The target was a NifU N-terminal domain-containing protein of the NIF iron-sulfur cluster assembly system from Chloroflexota, with the sequence: MAEVKKVGSDFDRLAAELQREIDEQERALYSDKVIEESHNPSNLGRMIEPDVRGMVRGWCGDTMEMYLRLDGEKIQEITFMTDGCGPTVACGSTLTKIVQGMLLEKAGEIAPEELIAALDGLPAEHVHCAELAVSALQNALFNWRARR

The starting design was a 73-residue minibinder: SPRFYPGVLRIAKNISEARFRQLMGVIRAEADNPEVREDKRARLIIFRDEYRKRGDERKARETQEVLEEVEAQ

Structure prediction before any mutation:
């Protein structure tokens, strides 16, 4: 194939420019913790044969799924998946780290405000990302109760 | 970039109106061959599905129109 033939190159240039603009917007709006957690999330992934699963869809259309492996009533392993934005990924990453090893009942009591504080804040328009993560975990607790 | 274009989804979620129009114009203007057409199609589907998910009917409709143009080639 001819090398610098323009196939895809104009899109790739514009896409790179747009990514840099988004990076600048993130740096202006988000804490260092949100940026780090969104770019290098912990516990992102599906779990094969989880003991319990939670799933919610937010009003924005984004979903969050939580997958739990339990040791008795304690969370032995937890992972999440989402099609949400960076703050949503950061919320999933941070919440799952917080609740690792907790009793599931206690993990279900974590308020969105506690998650936001752990992230050093979120802009008002992204508070719903913390609500979504907490709701997904609460849905897992609801499903676990329904099965016992 | 990864096969499911995670960078493209990030753009779709954050793009301004002016940049969206610019990007659709770039896709329309790209040279056409089977490999480019498949890449165009994959990217357009990501944009369309995101806008449908968000209820952005105007961007979803415009993206679908561009997708139909690409598929007709």
């Amino acid at each position: 194939m001819a090398e610098v033939k323009k196939v895809g190159s104009d899109f790739d240039r514009l896409a790179a420019e747009l990514q840099r603009e988004i990076d600048e917007q993130e740096r202006a709006l988000y804490s260092d913790k949100v940026i780090e957690e969104s770019h290098n999330p912990s516990n992102l992934g599906r779990m094969i044969e989880p003991d319990v699963r939670g799933m919610v869809r937010g009003w924005c259309g984004d979903t969050m799924e939580m997958y739990l492996r339990l040791d008795g009533e304690k969370i032995q392993e937890i992972t999440f998946m989402t099609d949400g934005c960076g703050p949503t990924v950061a919320c999933g990453s941070t919440l799952t780290k917080i609740v690792q090893g907790m009793l599931l009942e206690k993990a279900g009591e974590i308020a969105p405000e506690e998650l936001i504080a752990a992230l050093d804040g979120l802009p008002a328009e992204h508070v719903h990302c913390a609500e979504l993560a907490v709701s997904a975990l609460q849905n897992a607790l609801f499903n676990w109760r329904a099965r016992r | 970039s990864p096969r499911f274009y995670p960078g493209v989804l990030r753009i779709a979620k954050n793009i301004s109106e002016a940049r969206f129009r610019q990007l659709m114009g770039v896709i329309r203007a790209e040279a056409d061959n089977p490999e480019v057409r498949e890449d165009k199609r994959a990217r357009l589907i990501i944009f369309r599905d995101e806008y449908r998910k968000r209820g952005d009917e105007r961007k979803a409709r415009e993206t679908q129109e561009v997708l139909e143009e690409v598929e007709a080639q």

The site had two parts. A target helix presented hydrophobic Phe11, Leu14, Ala15, Leu18 and Ile22, bordered by acidic residues, while a second patch comprised the target's Gly61, Asp62 and the loop from Asp83 to Cys85. All structures and effects described here came from comparing computed models of the complex, and none was measured. Each round made one substitution in the baseline, the best design up to that point.

The first round made N33L in a binder loop, where Asn33 only grazed the target's Val7. In the computational screen, N33L was predicted to leave binding essentially unchanged. Leu33 did settle against Val7, but this peripheral contact apparently added little, and the starting design remained the baseline.

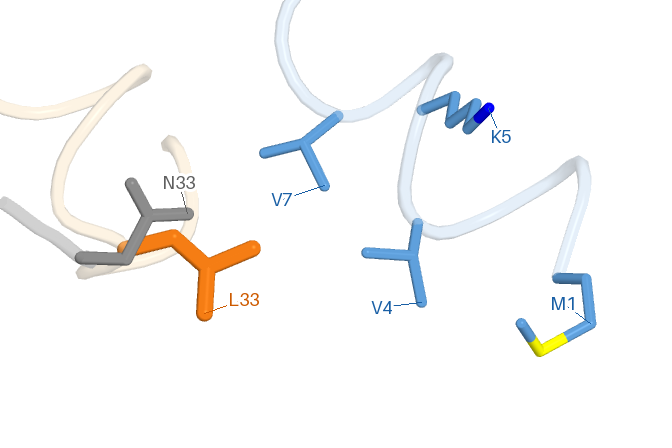
N33L near target Met1, Val4, Lys5 and Val7, with the old side chain gray, the new one orange and target residues blue. The close-ups each come from a single predicted structure, whose polar contacts are dashed; the text follows the consensus of the predictions, so the two can differ.

The second round introduced K13E into the binder's first helix. Lys13 had formed a salt bridge with the target's Asp62, hydrogen-bonded to the Asp83 backbone and rested against Gly84 and Cys85. The predicted outcome was a steep decline in binding. The variant could not be placed reliably on the target, probably because a carboxylate would forfeit the lysine's bonds and be repelled by this acidic patch. Lys13 was retained.

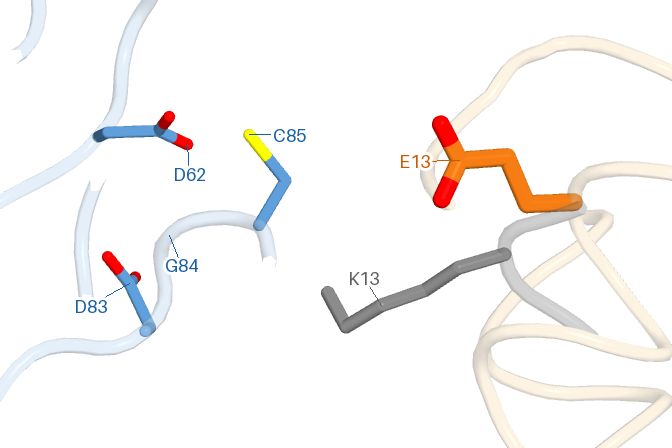
K13E with target Asp62, Asp83, Gly84 and Cys85.

In the binder's second helix, Leu23 lay against the target's Phe11 and Leu14. When L23W was introduced, modelled binding weakened, and the substitution was dropped. Trp23 kept both contacts and also reached Ala15 and Leu18, so its own contacts did not explain the decline. One possible cost was that the binder's Glu30 came close to the like-charged target Asp10.

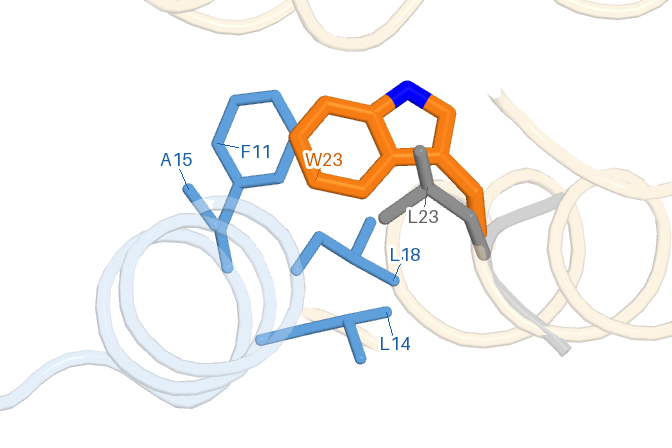
L23W with target Phe11, Leu14, Ala15 and Leu18.

Round four made P6L in the binder's first helix, where Pro6 had no consistent contact with the target. P6L made for a far better predicted binder and entered the baseline. Leu6 nestled against the target's Leu44 and Val89. The binder's Pro2 also gained contacts with target Leu44 and Met81, and its Arg3 hydrogen-bonded to the target's Pro41 backbone. Leucine probably anchored this end of the helix on unused hydrophobic surface, and removing proline may also have steadied the helix.

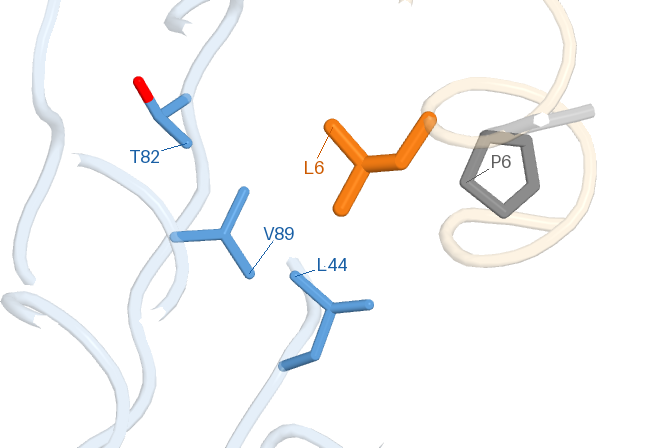
P6L with target Leu44, Thr82 and Val89, the old binder superimposed on the new pose.

Round five shortened the binder's Glu35, a third-helix residue without a steady partner on the target. The screen predicted that E35D would leave binding about the same. Asp35 likewise found no partner, as suited a position outside the interface, and the loss of packing between binder Glu30 and target Asp10 carried no evident cost. The baseline stood.

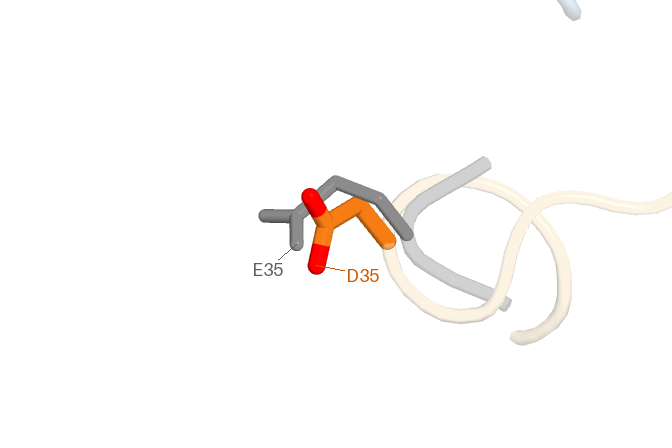
E35D, with no target residue near enough to be drawn.

The next substitution, K40Q, replaced a lysine in the same helix that made no lasting target contact. The computed outcome was an improvement in binding, and the baseline became P6L/K40Q. Gln40 lay against the target's Phe11, although binder Ile11 lost touch with target Leu18. An uncharged side chain was probably easier than lysine to bury beside the aromatic ring.

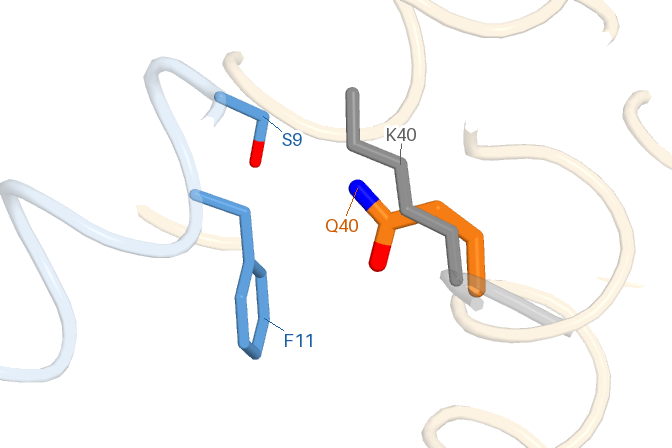
K40Q with target Ser9 and Phe11.

In the binder's first helix, Arg10 formed salt bridges with the target's Asp23 and Glu26, hydrogen-bonded to Gln19 and His39, and leaned on Ile22. With R10E introduced, predicted binding weakened. Glu10 still reached Gln19 and Ile22, but it placed a negative charge beside both acids, which probably added to the cost of losing arginine. The binder's Gly7 and Ile11 also lost their contacts with target Gln19. Arg10 was kept.

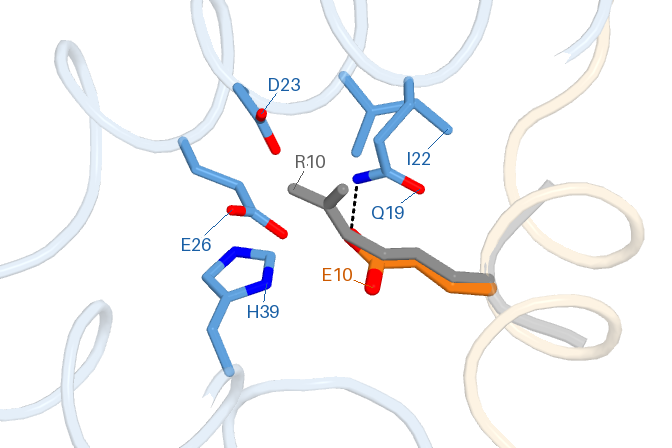
R10E with target Gln19, Ile22, Asp23, Glu26 and His39.

Round eight replaced the binder's new Gln40, which rested on target Phe11, with methionine. Q40M made for a predicted binder of about equal strength, so glutamine stayed. Met40 covered the same ring, suggesting that neutral packing mattered more than the amide. Elsewhere, gains such as binder Leu6 meeting target Thr82 accompanied the loss of hydrogen bonds from the binder's Gly7 and Arg10.

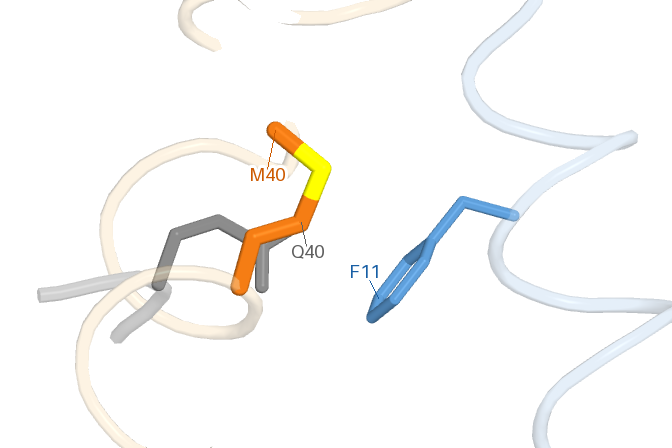
Q40M with target Phe11.

Round nine made E30W in the binder's second helix. Glu30 had pressed against the target's Asp10 and hydrogen-bonded to its backbone, despite their like charges. The substitution was predicted to weaken binding greatly and was discarded. Trp30 merely brushed target Val7 and Gly8, the binder shifted, and its first helix lost contacts with target Ala15 and Gln19. The bulky ring apparently could not take over the glutamate's place against the backbone.

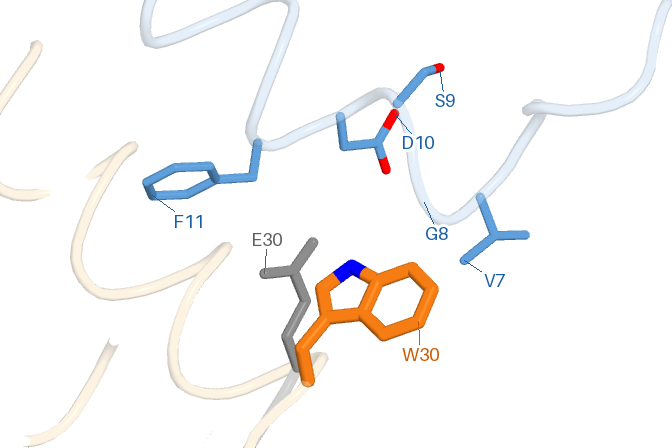
E30W with target Val7, Gly8, Ser9, Asp10 and Phe11.

L23W was then made again, now on the P6L/K40Q baseline, where binder Leu23 still touched target Phe11 and Leu14. The modelled outcome was no appreciable change in binding, and leucine remained. Tryptophan again added target Ala15 and Leu18, but the binder's Ile11 lost Ala15, and its Gly7 and Arg10 lost hydrogen bonds to target Gln19. The effect of extra bulk thus seemed to depend on the surrounding design, although it helped in neither setting.

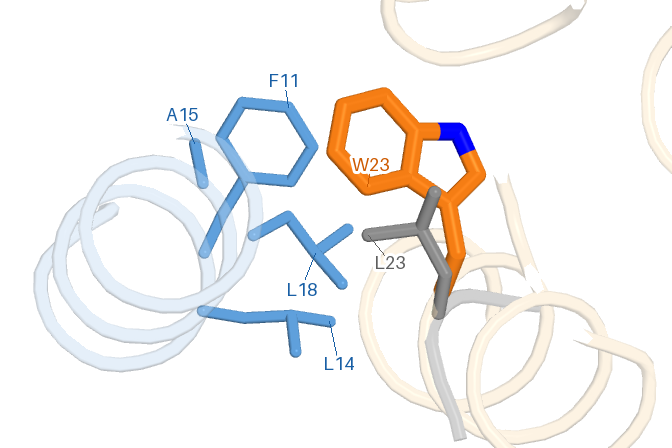
L23W in round ten, with target Phe11, Leu14, Ala15 and Leu18.

Round eleven returned to the binder's Glu30 and its hydrogen bond with the target's Asp10 backbone. When E30Y was introduced, computed binding weakened. Tyr30 touched target Val7 and hydrogen-bonded to Asp10, but no longer to its backbone. Both aromatic replacements had lost that backbone bond, suggesting that it outweighed the nearby charge repulsion. Glu30 was retained.

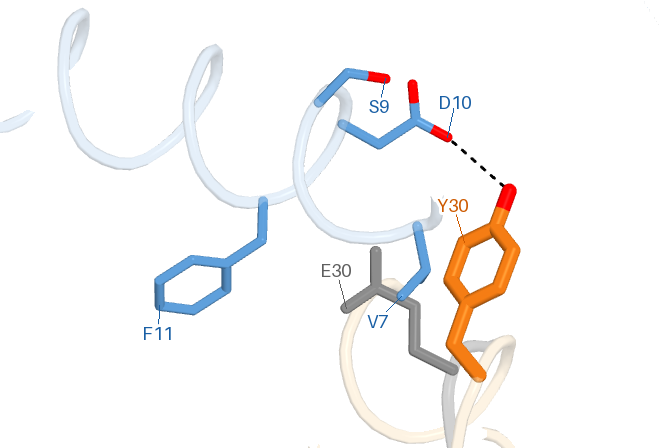
E30Y with target Val7, Ser9, Asp10 and Phe11.

Round twelve made R10K, replacing the binder arginine that engaged target Gln19, Ile22, Asp23, Glu26 and His39. R10K made for a worse predicted binder and was set aside. Lys10 preserved the salt bridges and all the other contacts except the Gln19 hydrogen bond, which earlier variants had lost without evident harm. Positive charge alone therefore seemed insufficient, and arginine's reach and flat guanidinium group may have fitted better.

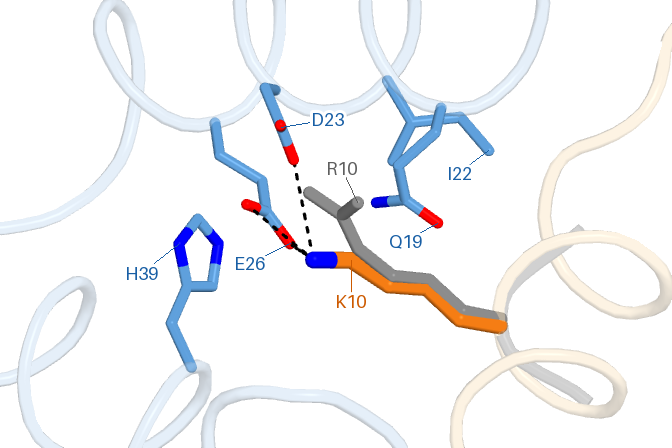
R10K with target Gln19, Ile22, Asp23, Glu26 and His39.

Near the binder's N-terminus, Pro2 sat against the target's Leu44 and Met81. In the screen, P2L was predicted to weaken binding, leaving the baseline as it was. Leu2 kept both contacts, but binder Arg3 lost its hydrogen bond to the target's Pro41 backbone, and binder Tyr5 parted from target Asp83. Proline's rigidity may have positioned these neighbours at the start of the helix.

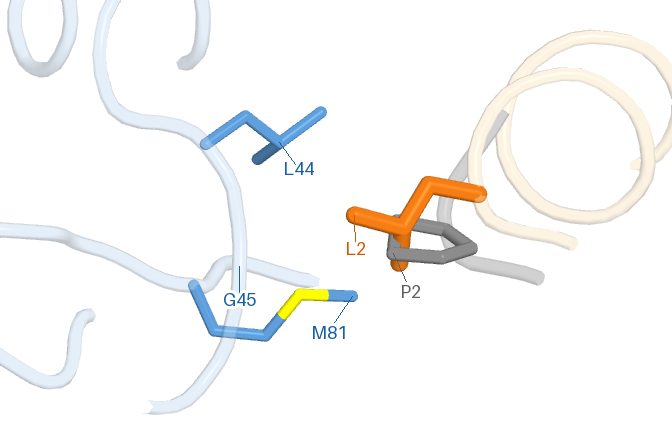
P2L with target Leu44, Gly45 and Met81.

Round fourteen brought R43W to the binder's third helix, where Arg43 lay on target Phe11 and formed a salt bridge with Asp12. The predicted outcome was an improvement in binding, and R43W joined the baseline. Trp43 gave up the salt bridge but covered both Phe11 and Ala15. Contacts along the binder's first helix also changed, with Leu6 gaining target Thr82, Ile11 trading target Ala15 for Leu18, and Gly7 and Arg10 losing hydrogen bonds. Burying more of the target's hydrophobic face probably outweighed the polar losses.

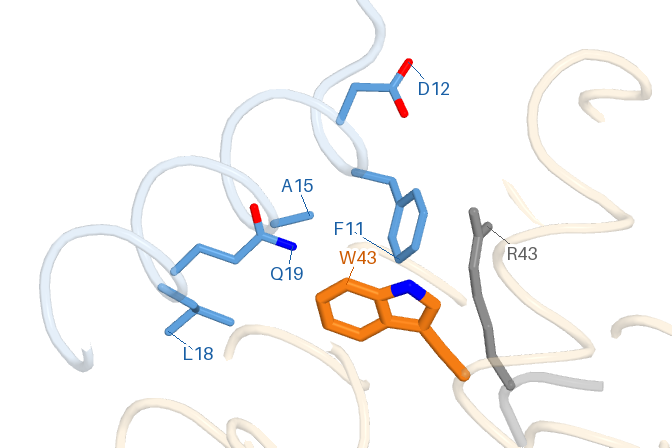
R43W with target Phe11, Asp12, Ala15, Leu18 and Gln19.

In the loop after the binder's first helix, Ile15 touched the target's Leu18. With I15L introduced, modelled binding stayed about the same. Leu15 made the same contact, suggesting that the branching of the side chain mattered little here, and isoleucine was kept.

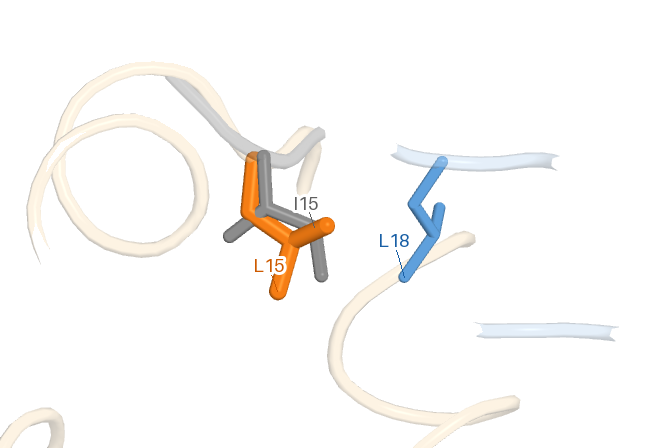
I15L with target Leu18.

Round sixteen made R3L in the binder's first helix, where Arg3 rested on target Pro41 and hydrogen-bonded to the backbones of His39 and Pro41. R3L made for an essentially unchanged binder in the prediction and was not adopted. Leu3 lay against target Pro41 and Leu44, so hydrophobic contact plausibly compensated for the missing hydrogen bonds.

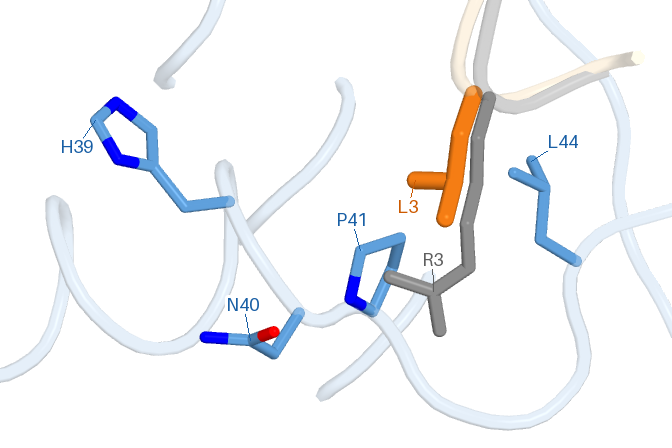
R3L with target His39, Asn40, Pro41 and Leu44.

The best design overall was P6L/K40Q/R43W, which had a confidently modelled interface and was predicted to bind far better than the start: SPRFYLGVLRIAKNISEARFRQLMGVIRAEADNPEVREDQRAWLIIFRDEYRKRGDERKARETQEVLEEVEAQ

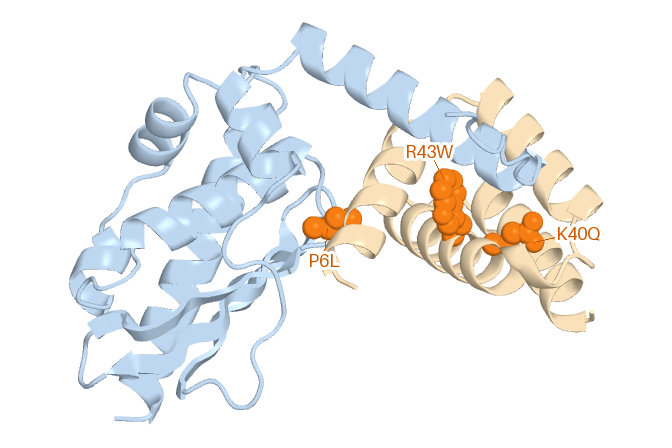
The final complex, with the target pale blue, the binder pale orange and the P6L/K40Q/R43W side chains as orange spheres.

Taken together, the predictions favored hydrophobic coverage of two target surfaces. The patch formed by Leu44, Met81 and Val89 was best served by leucine at binder position 6, with proline retained at 2. The surface around target Phe11, already met by the binder's Leu23, Val26 and Ile27, favored tryptophan at 43 and an uncharged glutamine or methionine at 40. Around these surfaces, the models preferred particular polar residues on the binder: lysine at 13 for target Asp62 and the Asp83 backbone, arginine at 10 beside target Glu26, and glutamate at 30 against the target's Asp10 backbone. Binder positions 3, 15, 33 and 35 tolerated the substitutions tried without benefiting. The predictions argued against acids at 10 or 13, lysine at 10, aromatic rings at 30, leucine at 2 and tryptophan at 23, where touching more of the target brought no advantage.